The binder, a 69-residue minibinder, covered a surface of phytanoyl-CoA dioxygenase formed mostly by a long loop near the end of the target chain, with a few helical residues alongside.

Target sequence: MQKIEQTETRILTPGQKQHLADKGYIVVPNVLSQDEVEIALGMFKSWQATIPNHNTIHRKCDPHGIYKHHQAGHQEHAWYIRTRPKVKQVFSEIWDTNELVVSFDGSCWIPKDTTAKDNFWCHSDQAPKDKGLTCYQGVIGLTDNKQRTLVVWEGTHTIHYEYFKRLGREKQSGAWQRIPNEDEENLKPLRRVLHIPPGAIAIWDSRTFHQNQYGPLNCEERYAQYVCMLPKNHAKNTANIQAKRLKYFKEKRTTSHWPYPLKVNGLQPRSWGDDSLRINYDELQEPNLEPYMETIKTLI

Starting binder: EKRWRLDNIFRHKDLELRIYEDEDGYGNDIKFELYGVGDKDDLREFLKYIARQISEDEFEKAKEFLFNR

Folding the sequences together gives this model.
């Protein structure tokens, strides 16, 4: 049995662990220092500046500001964040192991001047047929996410299976499951707009109902990084999955949140027939990952 | 009966795949149109190309449409 090594200071208090169990989410401050936030944000902005036709493609093709293309899952800022000791330590304490693998998921940028409007698209990311806890998903704020941020319906991880059973969906294998609009009012008392300060991580149970929101016009710009770690020594992290993860790391393919089961994103967004929205991957600059490679090797 | 909105067009050599989504957004139906001339090897290469461009879920639906009729 592999247990985490004793550290000088644990990040998660017993109260925070209990809150995660009871409410289906937590927000943990200071997993990145202010200096680390500034470094990661600088890397992110430098990357954005290298992308041909960036604003047009991102604003038209990336709903809620989430990058899934342009090799987003393998950019320097993403790997810089994933390799920070406290980021790993949060997941090590959650799973009680230092042997973890990390998702190759995307990043978020919502510009201050967005005019996008909020709607109800509440969902969970765990298939109804898969009972019980499967995954904890995470997002790290690089800016002060107050209004343009994650929204959760607290405690819904405890009703997940029964809720979808009532809808006749209990055998569905699709991970992404939308909550019907008719239930918005009934769920409203559980709704929480999460304040995620710079350097904090929000973590939620994959069964917890959630969505992002844009917030009111002219509120804060949002920069954030998705991150998820699962135990390396798990039966579902098969040799085939390990081989595919290495392949996608080498090819710089962005994936879904979960290190396993593994789902790779396509290379091209919706274009609606507009060829100007096509991404030429040969034009993208290579990220410099050498400073982080020793730690990366332990997480892929 | 249903209204279809063009979602994507992919061209590779002499083959073209058009993908349409259901305009309602809740039906989750996808329509596929494949155009062109080629042999089975051309189709195989085209499908390898498409597998990289779109999500795994969309690709499996396209395979089912093309080969399970």
């Amino acid at each position: 049995m592999q247990k985490i090594e004793q550290t000088e200071t644990r990040i998660l208090t017993p109260g925070q662990k209990q809150h995660l169990a009871d409410k289906g989410y937590i927000v943990v401050p200071n997993v990145l220092s202010q200096d680390e936030v500034e470094i990661a944000l600088g890397m992110f902005k430098s990357w954005q500046a290298t992308i041909p036709n960036h604003n047009t493609i991102h604003r038209k093709c990336d709903p809620h500001g989430i990058y899934k293309h342009h090799q987003a899952g393998h950019q320097e800022h993403a790997w810089y964040i994933r390799t920070r000791p406290k980021v790993k330590q949060v997941f090590s304490e959650i799973w009680d192991t230092n042997e973890l693998v990390v998702s190759f998921d995307g990043s978020c940028w919502i510009p201050k001047d967005t005019t996008a409007k909020d709607n109800f698209w509440c969902h969970s990311d765990q298939a109804p047929k898969d009972k019980g806890l499967t995954c904890y998903q995470g997002v790290i704020g690089l800016t002060d996410n107050k209004q343009r941020t994650l929204v959760v319906w607290e405690g819904t991880h405890t009703i997940h299976y029964e809720y979808f059973k009532r809808l006749g969906r209990e055998k569905q294998s699709g991970a992404w499951q939308r909550i019907p609009n008719e239930d918005e009012e009934n769920l409203k008392p559980l709704r929480r707009v999460l304040h995620i300060p710079p350097g904090a991580i929000a973590i939620w149970d994959s069964r917890t109902f959630h969505q992002n929101q844009y917030g009111p016009l002219n509120c804060e710009e949002r920069y954030a990084q998705y991150v998820c770690m699962l135990p390396k020594n798990h039966a579902k992290n098969t040799a085939n999955i390990q081989a595919k993860r290495l392949k996608y790391f080498k090819e710089k393919r962005t994936t879904s949140h979960w290190p396993y089961p593994l789902k790779v994103n396509g290379l091209q967004p919706r274009s609606w027939g507009d060829d100007s929205l096509r991404i030429n991957y040969d034009e993208l600059q290579e990220p410099n990952l050498e400073p982080y490679m020793e730690t990366i090797k332990t997480l892929i | 009966e249903k209204r279809w909105r063009l979602d994507n067009i992919f061209r590779h050599k002499d083959l073209e795949l058009r993908i349409y989504e259901d305009e309602d957004g809740y039906g989750n139906d996808i329509k596929f149109e494949l155009y062109g001339v080629g042999d089975k090897d051309d189709l195989r290469e085209f499908l390898k190309y498409i597998a990289r461009q779109i999500s795994e879920d969309e690709f499996e639906k396209a395979k089912e449409f093309l080969f399970n009729r």

The binder's first strand lay along target Arg270 to Gly273, while its first helix met target Leu267 and Gln268. All structures and changes in binding were computed, and none was checked by measurement. Each edit was made on the best design so far, called the reference.

## Trial 1: Asp57Gln

Binder Asp57, in the second helix, formed a salt bridge with target Lys263. Asp57Gln was predicted to weaken affinity sharply. The variant could not be placed reliably on the target, possibly because a neutral amide could not replace the charge pairing. Asp57 stayed.

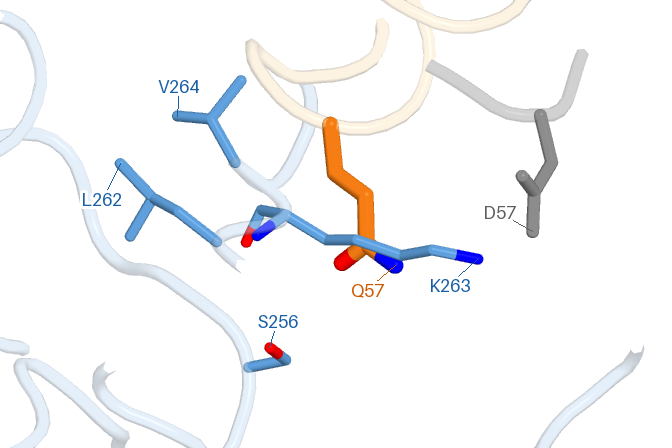
Asp57Gln overlaid on the reference pose near target Lys263 and Val264, with the old side chain gray, the new one orange and target residues blue. Only one of the repeated predictions is pictured each time, with dashes for its possible hydrogen bonds; a bond that most other predictions lack is treated as absent in the text.

## Trial 2: Ser55Asp

Binder Ser55, in the loop between the helices, only grazed target Val264 and Gly266. Benchmarked against the reference, Ser55Asp ranked far higher for predicted binding and became the new reference. Asp55 formed a salt bridge with target Lys68 and a hydrogen bond to the Gly266 backbone, and binder Glu56 gained a hydrogen bond to the target's Val264 backbone. The short carboxylate probably anchored this loop.

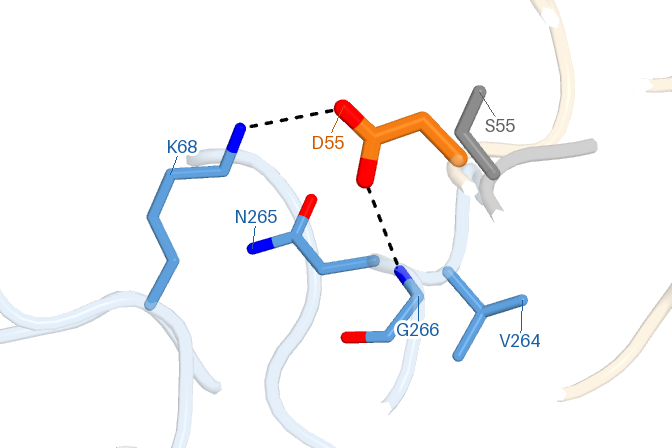
Ser55Asp beside target Lys68, Val264 and Gly266.

## Trial 3: Asp55Glu

The Asp55Glu variant was built from the new reference, lengthening the binder side chain that engaged target Lys68 and Gly266. It was predicted to be much the weaker binder, and no dependable pose emerged. Since the charge was unchanged, the extra methylene probably put the carboxylate out of position. Asp55 was retained.

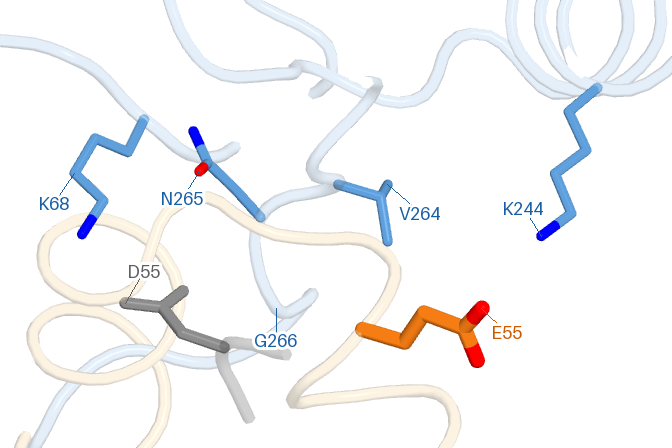
Asp55Glu overlaid on the reference pose near target Lys68, Lys244 and Gly266.

## Trial 4: Phe10Tyr

Binder Phe10, in the first strand, rested against target Gln268 and Arg278. With Phe10Tyr, the complex was expected to be far less stable. Tyr10 lost the Gln268 contact and only brushed Arg278, suggesting that the added hydroxyl kept the ring from settling against them. Phe10 stayed.

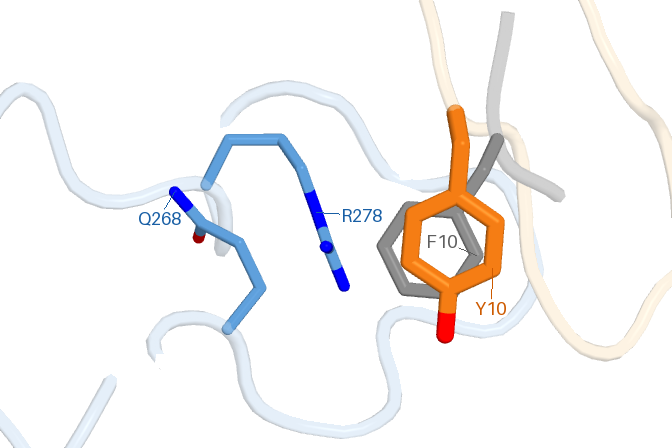
Phe10Tyr beside target Gln268 and Arg278.

## Trial 5: Asp7Ala

Binder Asp7, in the first strand, lay against target Arg270 and formed a salt bridge with it, while making main-chain hydrogen bonds with Ser271 and Trp272. Asp7Ala left the binder's predicted hold tighter and was carried forward. Ala7 gave up the salt bridge but kept the packing and main-chain bonds. Binder Glu21 also paired with Arg270, so a second acid may have added little, and alanine generally suits a strand better than aspartate does.

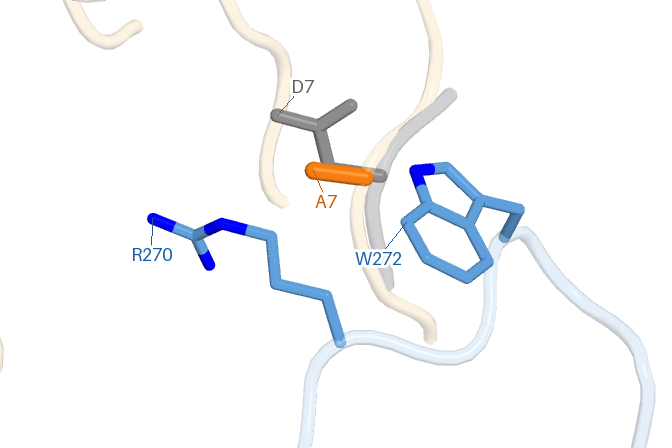
Asp7Ala beside target Arg270 and Trp272.

## Trial 6: Glu16Leu

Binder Glu16, in the second strand, had no lasting contact with the target. Glu16Leu lowered predicted affinity and was dropped. Leu16 made no lasting contact either, so the interface offered no explanation.

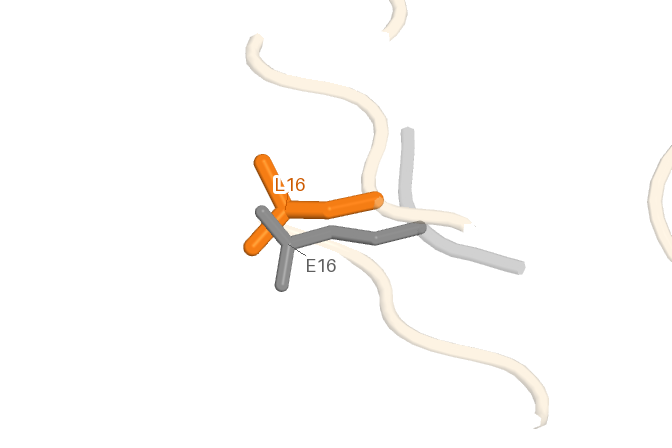
Glu16Leu, with no target residue close enough to draw.

## Trial 7: Tyr35Lys

Binder Tyr35, in the third strand, did not consistently touch the target. Against the reference, Tyr35Lys ranked lower for computed binding. Lys35 also stayed clear, but binder Asn8 lost its packing on target Arg270 and binder Arg5 settled against target Trp272. The edit may have acted indirectly by shifting the sheet. Tyr35 was kept.

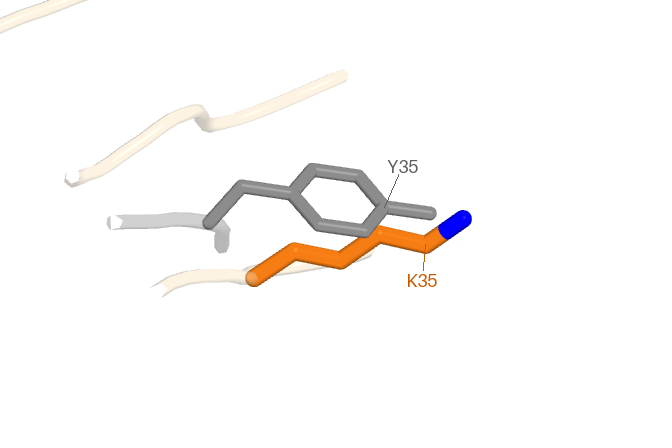
Tyr35Lys, with no target residue within drawing range.

## Trial 8: Asp24Asn

The Asp24Asn variant removed a charge from a binder loop residue with no persistent target contact. It was predicted to bind about as strongly as the reference and was not adopted. Asn24 likewise stayed off the target, consistent with this charge mattering little.

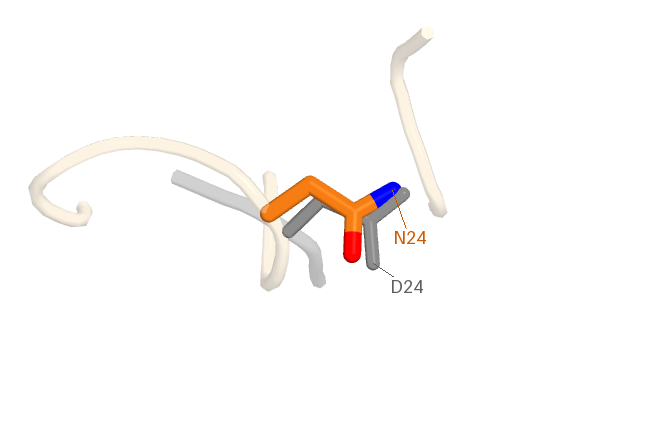
Asp24Asn, with no target residue near enough to show.

## Trial 9: Asn28Ile

Binder Asn28, another loop residue, had no regular partner on the target. With Asn28Ile, the modelled complex was much less stable, and the binder's placement became uncertain. Contacts did not account for this, though a branched isoleucine may have been unable to adopt the loop conformation that asparagine allowed. Asn28 stayed.

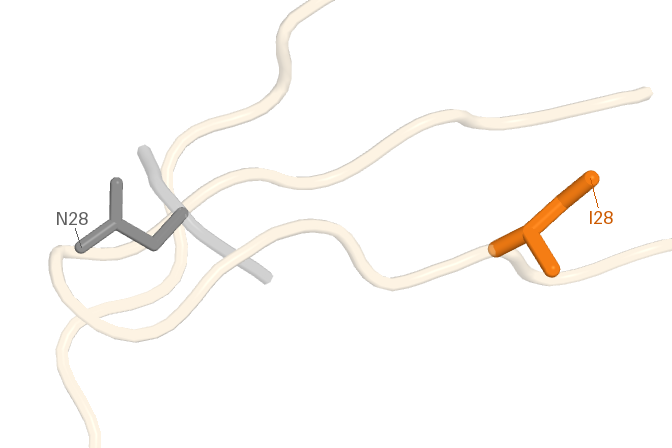
Asn28Ile overlaid on the reference pose, with no target residue close enough to draw.

## Trial 10: Ala7Arg

Binder Ala7 sat against target Arg270 and shared main-chain hydrogen bonds with Ser271 and Trp272. Ala7Arg loosened the predicted hold and was set aside. Arg7 kept those contacts but brought a positive charge close to Arg270. Binder Asn8 lost its packing on Arg270 and its hydrogen bonds to target Arg278 and the Ser271 backbone. Binder Arg5 gained packing on Trp272 and binder Tyr49 a hydrogen bond to Arg278, but these apparently did not offset the repulsion and the disruption of Asn8.

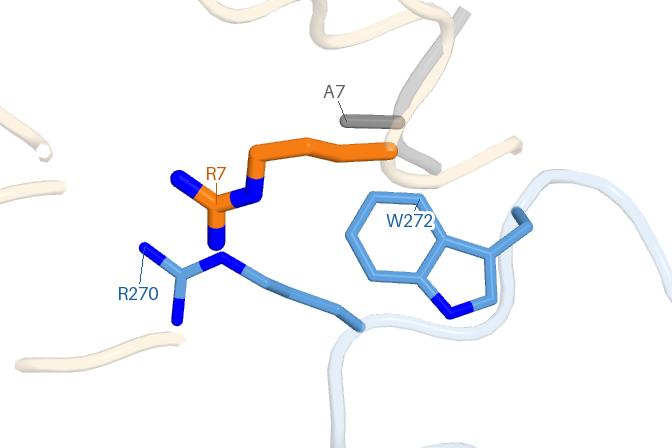
Ala7Arg beside target Arg270 and Trp272.

## Trial 11: Asp55Asn

Binder Asp55 paired with target Lys68 and hydrogen-bonded to the Gly266 backbone. Asp55Asn was predicted to weaken affinity, so Asp55 remained. The similarly sized amide kept the hydrogen bond but lost the salt bridge. Together with the larger penalty for glutamate, this suggested that both charge and short reach mattered here.

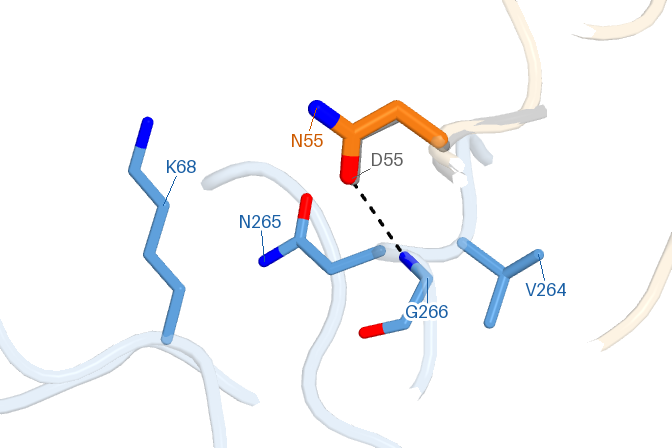
Asp55Asn beside target Lys68 and Gly266.

## Trial 12: Glu56Asp

Binder Glu56, in the second helix, formed a salt bridge with target Lys244, leaned on Lys263 and hydrogen-bonded to the Val264 backbone. Compared with the reference, Glu56Asp ranked lower for predicted binding. Asp56 kept the hydrogen bonds and packed against Val264, but lost both lysine contacts, probably because it was too short. Glu56 was retained.

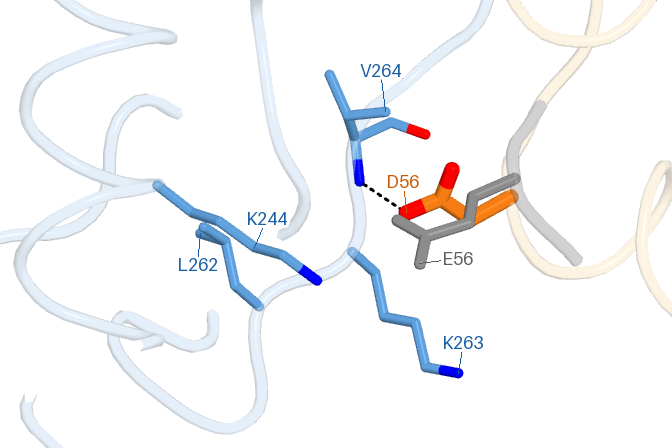
Glu56Asp among target Lys244, Lys263 and Val264.

## Trial 13: Arg5Met

The Arg5Met variant altered a residue in the binder's first strand that only skimmed target Trp272 in the reference. It was computed to be neither appreciably stronger nor weaker, and Arg5 stayed. Met5 found no consistent contact, suggesting that the light touch had contributed little.

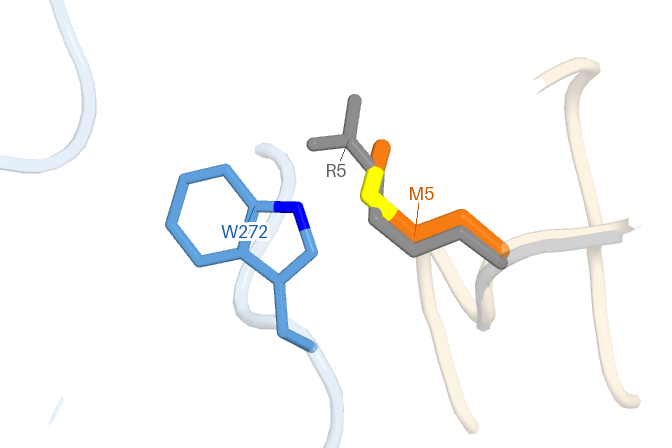
Arg5Met near target Trp272.

## Trial 14: Tyr26Gly

Binder Tyr26, in a loop, lay against target Arg178 and Asn181 and hydrogen-bonded to the latter. With Tyr26Gly, the complex was expected to be about as stable as before. Gly26 kept only a faint contact with Arg178, so the tyrosine's interactions seemed dispensable. The reference was unchanged.

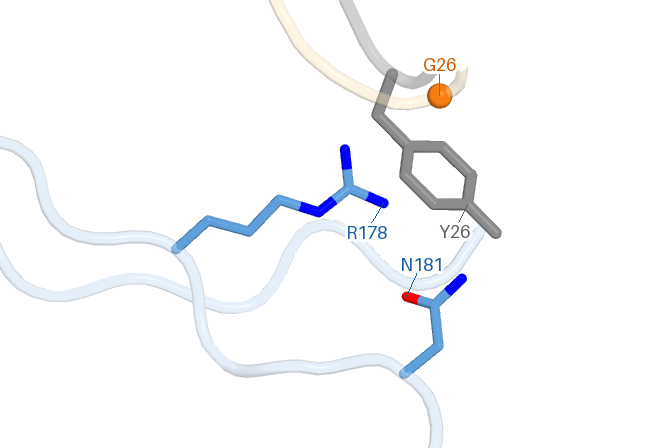
Tyr26Gly beside target Arg178 and Asn181.

## Trial 15: Tyr26Trp

Tyr26Trp enlarged the binder ring that met target Arg178 and Asn181. It left the predicted hold much as it was and was not taken up. Trp26 only grazed target Asn119 and Arg178. With both glycine and tryptophan tolerated, this patch appeared to be peripheral.

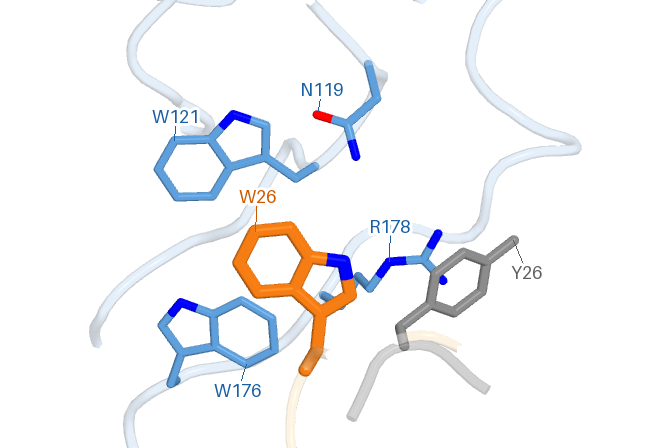
Tyr26Trp near target Asn119, Trp121, Trp176 and Arg178, with the old binder overlaid on the new pose.

## Trial 16: Leu6Gly

Binder Leu6, in the first strand, lightly touched target Trp272 and Gly273. Leu6Gly reduced predicted affinity greatly and gave no trustworthy pose, so Leu6 stayed. The loss of such slight contacts hardly explained this. More likely, flexible glycine destabilized the strand that paired with the target's backbone.

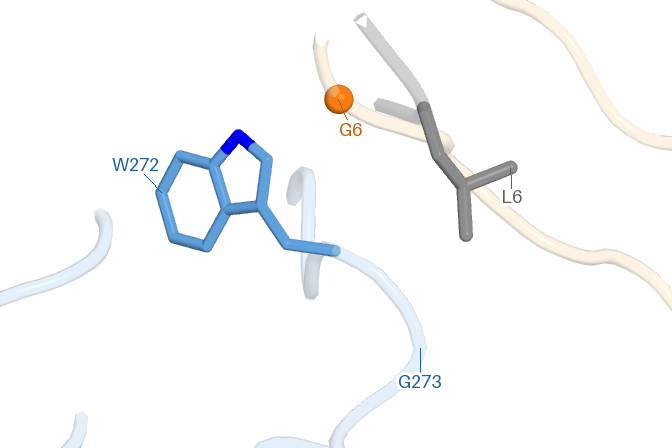
Leu6Gly overlaid on the reference pose near target Trp272 and Gly273.

## What the target wants

The best design carried Ser55Asp and Asp7Ala. It was predicted to bind far better than the starting binder, with a confidently modelled interface.

Final binder: EKRWRLANIFRHKDLELRIYEDEDGYGNDIKFELYGVGDKDDLREFLKYIARQIDEDEFEKAKEFLFNR

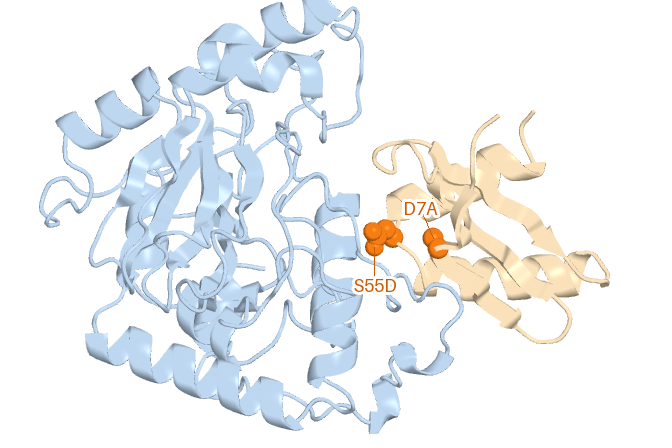
The whole final complex, with the target pale blue, the binder pale orange and the side chains changed from the start as orange spheres.

The predictions favored a run of binder acids, each matched to a target lysine: short Asp55 for Lys68 and the Gly266 backbone, longer Glu56 for Lys244, and Asp57 for Lys263. Neutral amides at 55 or 57 were disfavored, as was changing the acid's length at 55 or 56.

Along the binder's first strand, they favored a small neutral alanine at 7, pairing through its backbone with target Ser271 and Trp272, and an unsubstituted phenyl ring at 10 against target Gln268 and Arg278. Glycine at 6, arginine at 7 and tyrosine at 10 were the choices to avoid.

Other modelled contacts were never tested by direct edits: binder Asn8 with target Pro269, Ser271 and Arg278, binder Glu21 with target Arg270, binder Arg52 with target Glu251 and Leu267, and binder Gln53 with target Leu267 and Gln268. Binder positions 5, 24 and 26 tolerated the edits tried, but the predictions favored keeping Glu16, Tyr35 and especially Asn28, even though none of them held a steady contact with the target.